# Minibinder design against cnidarian dynein light chain roadblock

Target, dynein light chain roadblock from Cnidaria: MTSEKRVEVEEMLERIQSHKGVVGLVIVSEDGNPIRSTLDNSTTLQYVSMCNTLCGIARGIVRDTDPRNDLKILRVRTKKHEIIMAPEGGKHLIVIQTGEQTQQTLKTLID

Starting minibinder: VKILKVVSIEVDGRRVRLTFELDFDDLVVEVEVFFDPRKESREKFEDLKNWSDEELIEFFADRFDDHRDQ

Structure prediction before any mutation:
């Protein structure tokens, strides 16, 4: 990753962390391992496991229904949190937010 | 992972949002898949909106096949 691309990613992460309700951020490598996390190790691994499984399924759904396309965003809603998972440059970004606060995060990641 | 329900198929401008209810490791979660459909596939998603719940589950079931890989 070039220095210019690294700066762009860091700026996006800062914007997302400023969104109301963001309680966690995790970056997952192409190999499926966390390389950056704001959360404790046990919690990080739980989100990473969910991301690896669900993003794989979702990407397959997109490609099966719309060949040569790819997943844009995955949102998982649980009782406590909403979890946004987005592919970024061969990695995955996982954002954990409380309540109904994810619409701004979705717009940032889509754009 | 087991699909419990296809909650909705939404086509809005150039975006598709597929919403599923899943059993993920004995936890029921709602999952939304967002993507921008290619022009030639747009009508396919509009047609899927008219399918029955059973037809939709059967259509998507193979992709959620952790239950079915025995």
């Amino acid at each position: 990753m070039t220095s210019e691309k690294r700066v762009e990613v860091e700026e996006m992460l800062e914007r997302i962390q400023s969104h109301k309700g963001v309680v966690g951020l995790v970056i997952v490598s192409e190999d499926g391992n966390p390389i950056r996390s704001t959360l404790d190790n046990s919690t990080t691994l739980q989100y990473v496991s969910m991301c690896n499984t669900l993003c794989g399924i979702a990407r397959g759904i997109v490609r099966d229904t719309d060949p040569r396309n790819d997943l844009k965003i995955l949102r998982v809603r649980t009782k406590k949190h909403e979890i946004i998972m987005a592919p970024e440059g061969g990695k995955h970004l996982i954002v954990i937010q409380t309540g109904e606060q994810t619409q701004q995060t979705l717009k940032t990641l889509i754009d | 992972v087991k699909i419990l329900k296809v909650v909705s198929i939404e086509v809005d401008g150039r975006r598709v949002r597929l919403t599923f209810e899943l059993d993920f490791d004995d936890l029921v979660v709602e999952v939304e898949v967002f993507f921008d459909p290619r022009k030639e596939s747009r009508e396919k998603f509009e047609d899927l909106k008219n399918w029955s719940d059973e037809e939709l589950i059967e259509f998507f079931a193979d992709r959620f096949d952790d239950h079915r890989d025995q």

All structures and binding outcomes described here were computed, and none was measured.

## The loop and helix facing the target's Thr65 to Asn69

The starting minibinder served as the first template, the best design so far against which a candidate was judged. With its proline 37 changed to aspartate and arginine 38 to isoleucine, predicted binding stayed level. Arg38 had hydrogen bonded to the target's Asp66 and Pro67 but sat near the like charge of its Arg68. Ile38 simply rested against the target's Asp66 and Asn69, so lost bonds and relieved repulsion may have cancelled. Asp37 made no lasting contact, and the template stayed.

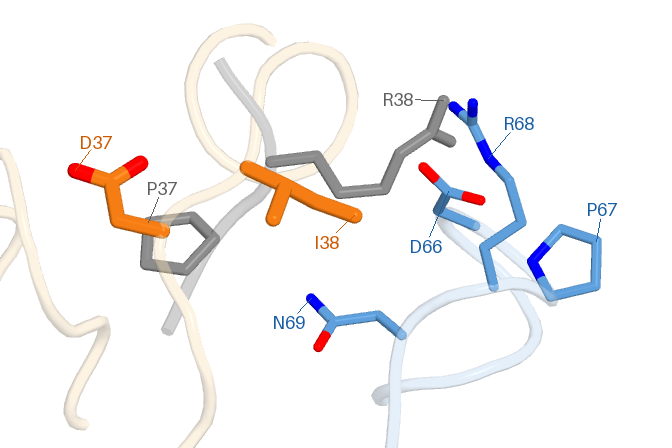
Arginine 38 to isoleucine and proline 37 to aspartate near the target's Asp66 to Asn69, with old side chains gray, new ones orange and target residues blue. Throughout, dashed lines are the polar contacts of just the one model drawn; the text follows the consensus of the predictions, so the two can differ.

Introducing leucine 18 to histidine, phenylalanine 35 to tyrosine and aspartate 36 to histidine lowered predicted binding sharply, leaving no reliable complex. In the template, strand residues Leu18 and Phe35 lay near the target's Ile61 and Val62, and Asp36 formed a salt bridge with its Lys72. Adding polar groups to a greasy patch while removing that charge was plausibly costly, though no one swap could be blamed.

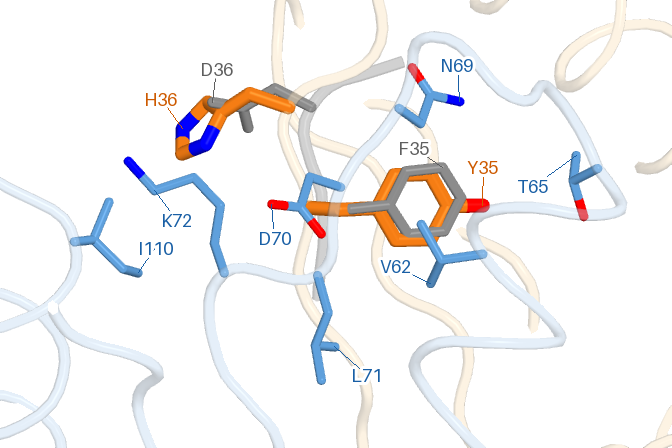
Phenylalanine 35 to tyrosine and aspartate 36 to histidine, with the target's Val62, Asn69 and Lys72.

When serine 41 to arginine, phenylalanine 45 to glutamate and phenylalanine 59 to serine were introduced, the modelled complex was far weaker and could not be placed with confidence. Both helical phenylalanines had leaned on the target's Thr65, and Ser41 had hydrogen bonded to its Asp66. Losing two rings may have stripped this cover and loosened the binder's own core.

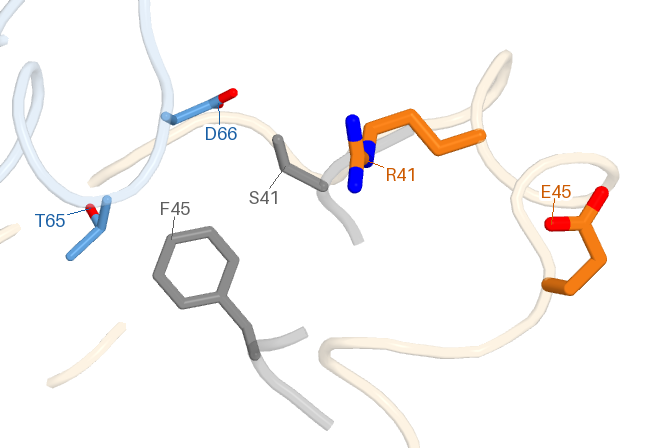
Serine 41 to arginine and phenylalanine 45 to glutamate, laid onto the template's pose beside the target's Thr65 and Asp66.

## The target's helix from Ser49 to Asp64 and the neighboring strand

With aspartate 25 to arginine and glutamate 40 to arginine in place, predicted binding was stronger, and this candidate became the template. Asp25, in a loop, had made no stable contact, whereas the longer Arg25 reached the target's Ser49 and hydrogen bonded to it. Arg40, in the first helix, found no steady partner. The new bond was the likeliest source of the gain, although the swaps were not separated.

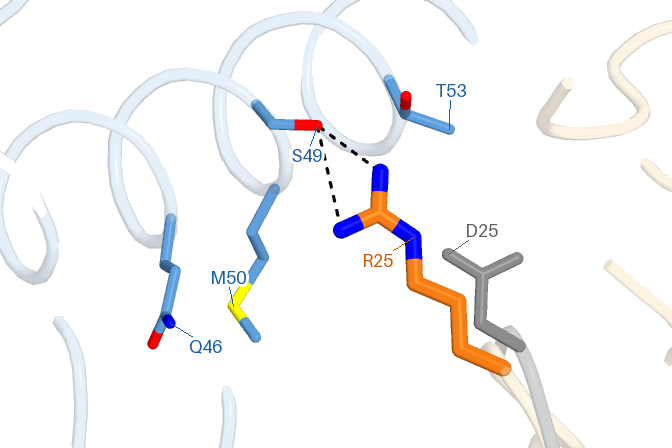
Aspartate 25 to arginine, with the target's Gln46, Ser49, Met50 and Thr53.

With valine 29 to leucine and proline 37 to asparagine in place, predicted binding fell steeply, and no dependable pose emerged. Val29, in the binder's third strand, had sat against the target's Val76, while Pro37 only grazed its Asn69. Leucine favors strands less than valine, and asparagine makes a loop more flexible, but the contacts did not explain so large a loss.

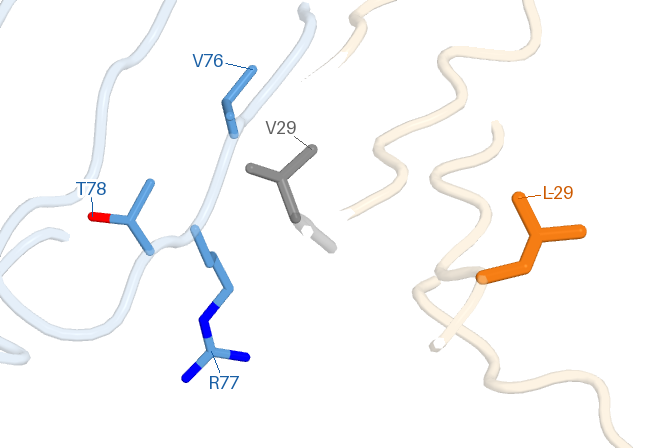
Valine 29 to leucine, laid onto the template's pose beside the target's Val76, Arg77 and Thr78.

Introducing valine 1 to alanine, phenylalanine 60 to asparagine and histidine 67 to proline greatly lowered predicted binding, again without a credible complex. Val1 and His67 had touched the target's Ile57, and Phe60 its Ile61. The swaps reduced the nonpolar surface available to these isoleucines, and proline may also have disrupted the end of the binder's second helix.

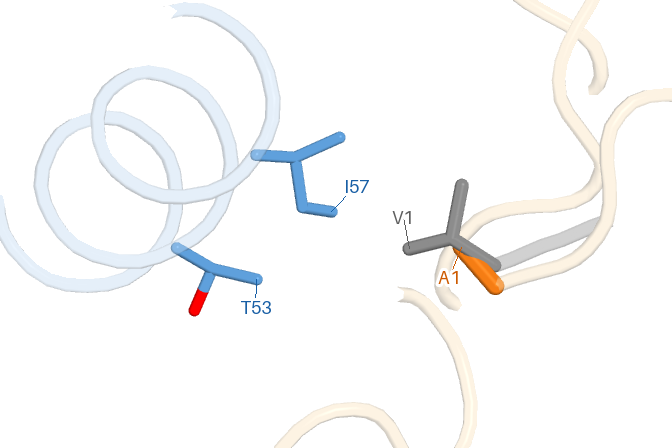
Valine 1 to alanine, with the target's Thr53 and Ile57.

When arginine 63 to histidine and phenylalanine 64 to isoleucine were introduced in that helix, the predicted complex was weaker. His63 replaced a salt bridge to the target's Asp64 with a hydrogen bond. Phe64 had spanned the target's Ile57 and Ile61, but the smaller Ile64 reached only Ile57. Either loss could have mattered, and the template was kept.

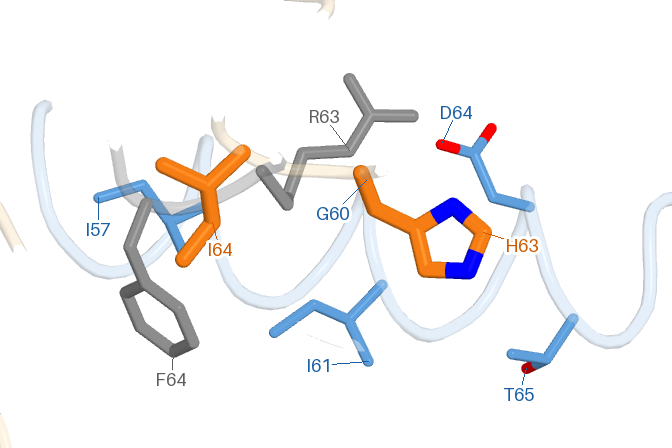
Arginine 63 to histidine and phenylalanine 64 to isoleucine, with the target's Ile57, Ile61 and Asp64.

With isoleucine 3 to leucine, arginine 38 to threonine and arginine 63 to histidine in place, modelled binding was stronger, and all three entered the template. Thr38 hydrogen bonded to the target's Asp66 and removed a positive charge from beside its Arg68, a plausible benefit. Leu3 stayed clear of the target. His63 lay against the target's Ile61 and Asp64 without the salt bridge, which suggested that the previous candidate had suffered mainly from losing Phe64.

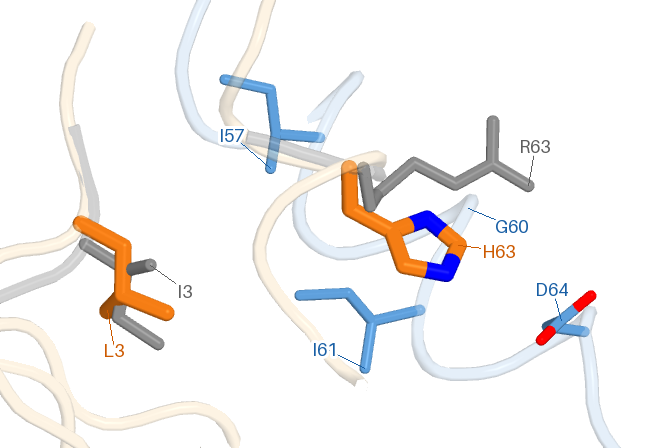
Arginine 63 to histidine and isoleucine 3 to leucine, with the target's Ile57, Gly60, Ile61 and Asp64.

## The strand pairing along the target's Lys72 to Arg77

With glutamate 32 to glutamine, aspartate 36 to asparagine and phenylalanine 59 to histidine in place, predicted binding held level, so the template did not change. Salt bridges to the target's Arg75 and Lys72 disappeared, but Gln32 kept the backbone pairing with Arg75 and added a hydrogen bond, while Asn36 still touched Lys72. Position 59 had no steady contact before or after. Similarly shaped amides apparently could stand in for these acids.

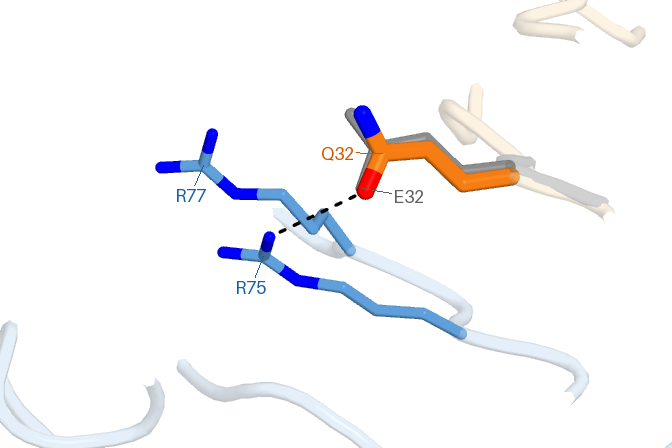
Glutamate 32 to glutamine, with the target's Arg75 and Arg77.

Introducing valine 29 to isoleucine, serine 41 to alanine and phenylalanine 59 to histidine raised predicted binding, and this candidate took over as the template. Ile29 kept the contact with the target's Val76, offering more bulk with valine's strand-friendly branching. Ala41 gave up a hydrogen bond to the target's Asn69, and His59 stayed off the interface. Elsewhere, the binder's His67 and Gln70 gained contacts with the target's Ile57 and Thr53. The benefit could not be assigned to one swap.

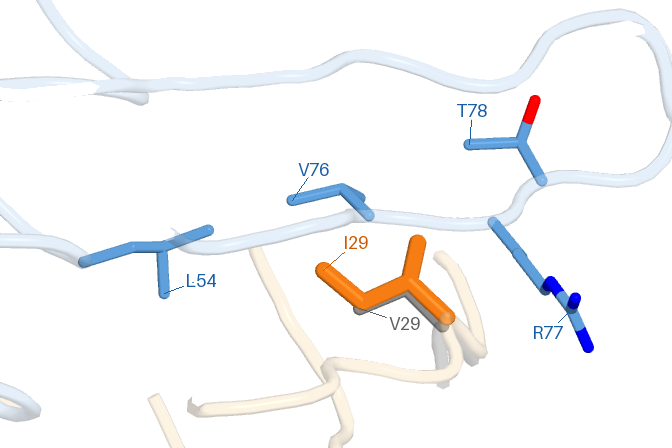
Valine 29 to isoleucine, with the target's Leu54, Val76, Arg77 and Thr78.

## The nonpolar face from the target's Met50 to Ile61

When proline 37 to alanine, phenylalanine 64 to isoleucine and histidine 67 to valine were introduced, the computed complex was weaker. Ala37 only brushed the target's Asn69, and Val67 preserved the contact with its Ile57. Ile64 again reached just one of the target's two isoleucines, this time Ile61, supporting the inference that a broad ring was needed to cover both.

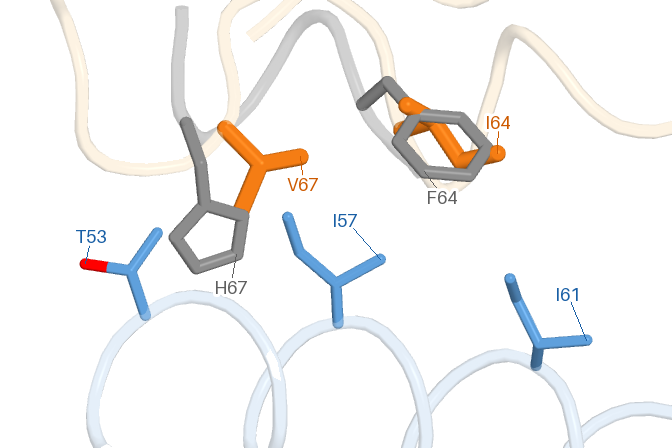
Phenylalanine 64 to isoleucine and histidine 67 to valine, with the target's Thr53, Ile57 and Ile61.

With phenylalanine 24 to tyrosine, arginine 25 to methionine and arginine 40 to histidine in place, predicted binding was weaker than for the template. Phe24, in the second strand, had covered the target's Met50, Thr53 and Leu54. Tyr24 retained only Met50, perhaps because its hydroxyl fitted poorly there. Met25 lost the bond to the target's Ser49, while His40, like Arg40, rested on its Asp66. The damage probably came from positions 24 and 25.

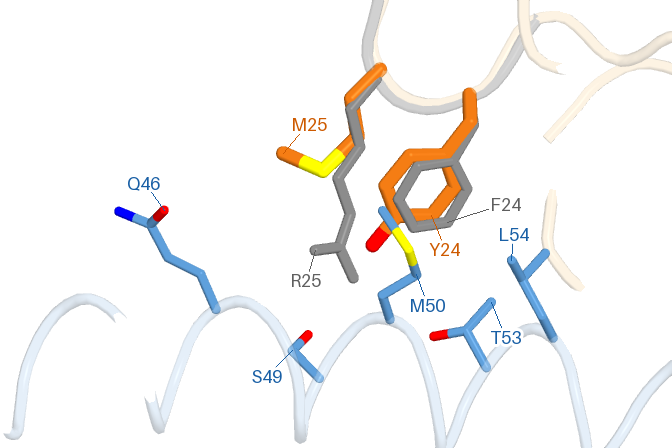
Phenylalanine 24 to tyrosine and arginine 25 to methionine, with the target's Ser49, Met50, Thr53 and Leu54.

## The shared sheet and its flanks

With leucine 22 to phenylalanine, valine 31 to proline and glutamine 70 to asparagine in place, predicted binding fell heavily. Phe22 made fuller contact with the target's Leu54, but the shorter Asn70 lost a hydrogen bond to its Thr53. Val31 had nestled against the target's Leu74 and Val76, which Pro31 hardly reached. Proline lacks a backbone NH and distorts strands, making it the main suspect.

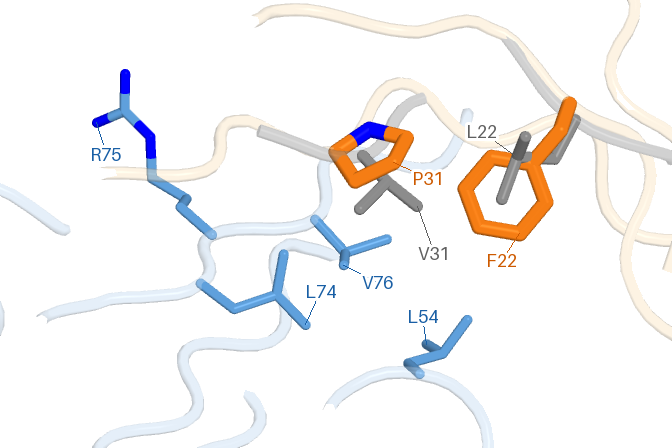
Valine 31 to proline and leucine 22 to phenylalanine, with the target's Leu54, Leu74, Arg75 and Val76.

Introducing phenylalanine 34 to leucine and phenylalanine 45 to glutamine lowered predicted binding. Leu34 kept the backbone bonds to the target's Lys72 and Ile73 but no longer reached its Leu106. Gln45 replaced nonpolar contact with the target's Thr65 by a hydrogen bond. Together these results suggested that intact strand pairing and an extra polar bond did not make up for lost hydrophobic contact.

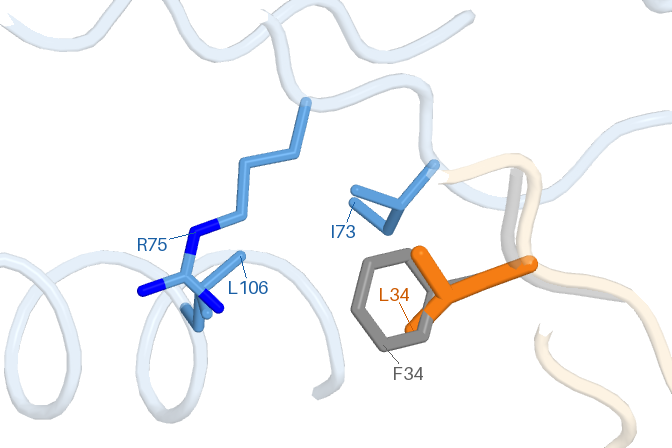
Phenylalanine 34 to leucine, with the target's Ile73, Arg75 and Leu106.

When phenylalanine 45 to methionine and histidine 63 to arginine were introduced, the predicted complex was essentially no different, and the template stood. Met45 maintained the contact with the target's Thr65, suggesting that nonpolar character mattered more there than a ring. Arg63 restored the salt bridge to the target's Asp64 without evident net benefit.

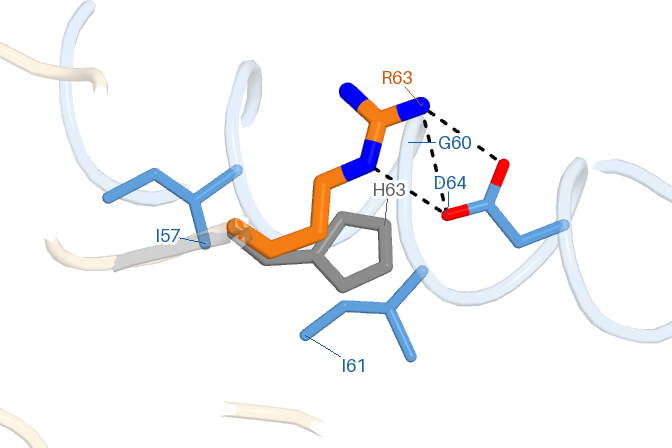
Histidine 63 to arginine, with the target's Ile57, Gly60, Ile61 and Asp64.

With phenylalanine 20 to methionine, leucine 22 to isoleucine and isoleucine 29 to glutamate in place, modelled binding was about the same, and the swaps were not carried forward. Met20 still met the target's Ile61, Ile22 settled against its Leu54, and Glu29 shifted from its Val76 to Thr78. Position 29 thus seemed not to require a hydrophobic residue, leaving the earlier loss with leucine unexplained.

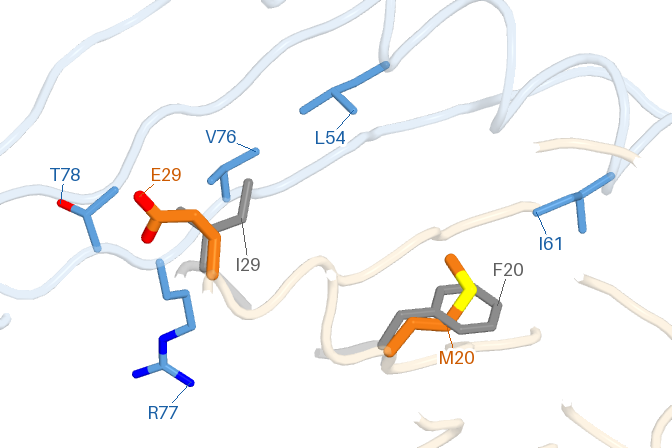
Isoleucine 29 to glutamate and phenylalanine 20 to methionine, with the target's Leu54, Ile61, Val76 and Thr78.

## The loops facing the target's Ser49 and Asp66

With arginine 25 to aspartate and threonine 38 to serine in place, predicted binding fell. Asp25 lost the hydrogen bond to the target's Ser49, and Ser38 lost the one to its Asp66, perhaps because it lacked the methyl group that helps orient threonine. The salt bridge from the binder's Asp36 to the target's Lys72 also went. The two swaps' effects could not be separated.

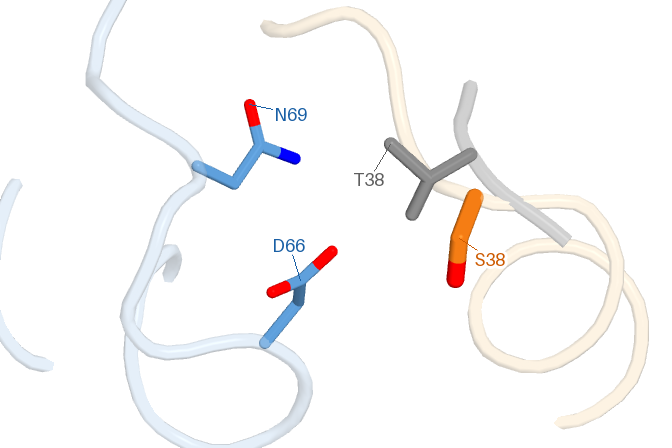
Threonine 38 to serine, with the target's Asp66 and Asn69.

## The whole interface

The best design was the template that combined Leu3, Arg25, Ile29, Thr38, Arg40, Ala41, His59 and His63. It was predicted to bind far better than the starting minibinder, with a confidently modelled interface.

Final minibinder: VKLLKVVSIEVDGRRVRLTFELDFRDLVIEVEVFFDPTKRAREKFEDLKNWSDEELIEHFADHFDDHRDQ

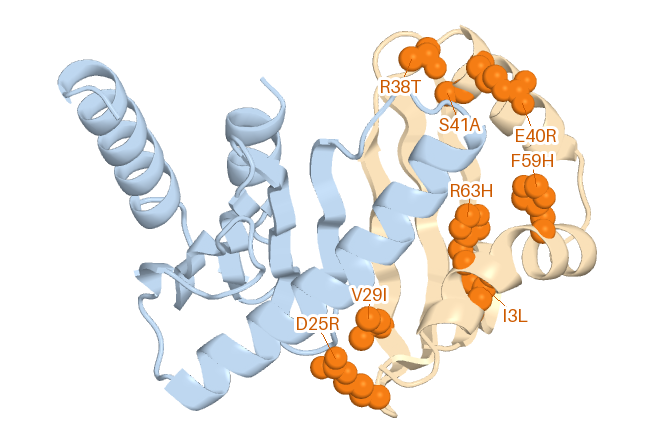
The final complex, with the target pale blue, the binder pale orange and side chains that differ from the start as orange spheres.

The predictions favored a binder that extended the target's sheet, with its Glu30, Glu32 and Phe34 pairing through the backbone with the target's Arg77, Arg75, Ile73 and Lys72. Along that strand, they favored nonpolar Val31, Val33 and Phe35, and a ring at 34 large enough to reach the target's Leu106. Acids at binder positions 30, 32 and 36 complemented the target's basic residues, though amides were tolerated at 32 and 36.

Over the target's helix, they favored the binder's Phe24 against Met50, Thr53 and Leu54, its Phe60 against Ile61, and its Phe64 across Ile57 and Ile61. Methionine could serve at binder positions 20 and 45, and either histidine or arginine at 63. At the rim, the favored hydrogen bonds ran from the binder's Arg25, Thr38 and Gln70 to the target's Ser49, Asp66 and Thr53, respectively.

Since every candidate combined swaps, these preferences remained inferences. On that footing, the predictions favored avoiding proline in the pairing strand or second helix, smaller side chains at 34 and 64, tyrosine at 24 or 35, and polar residues at 45 and 60.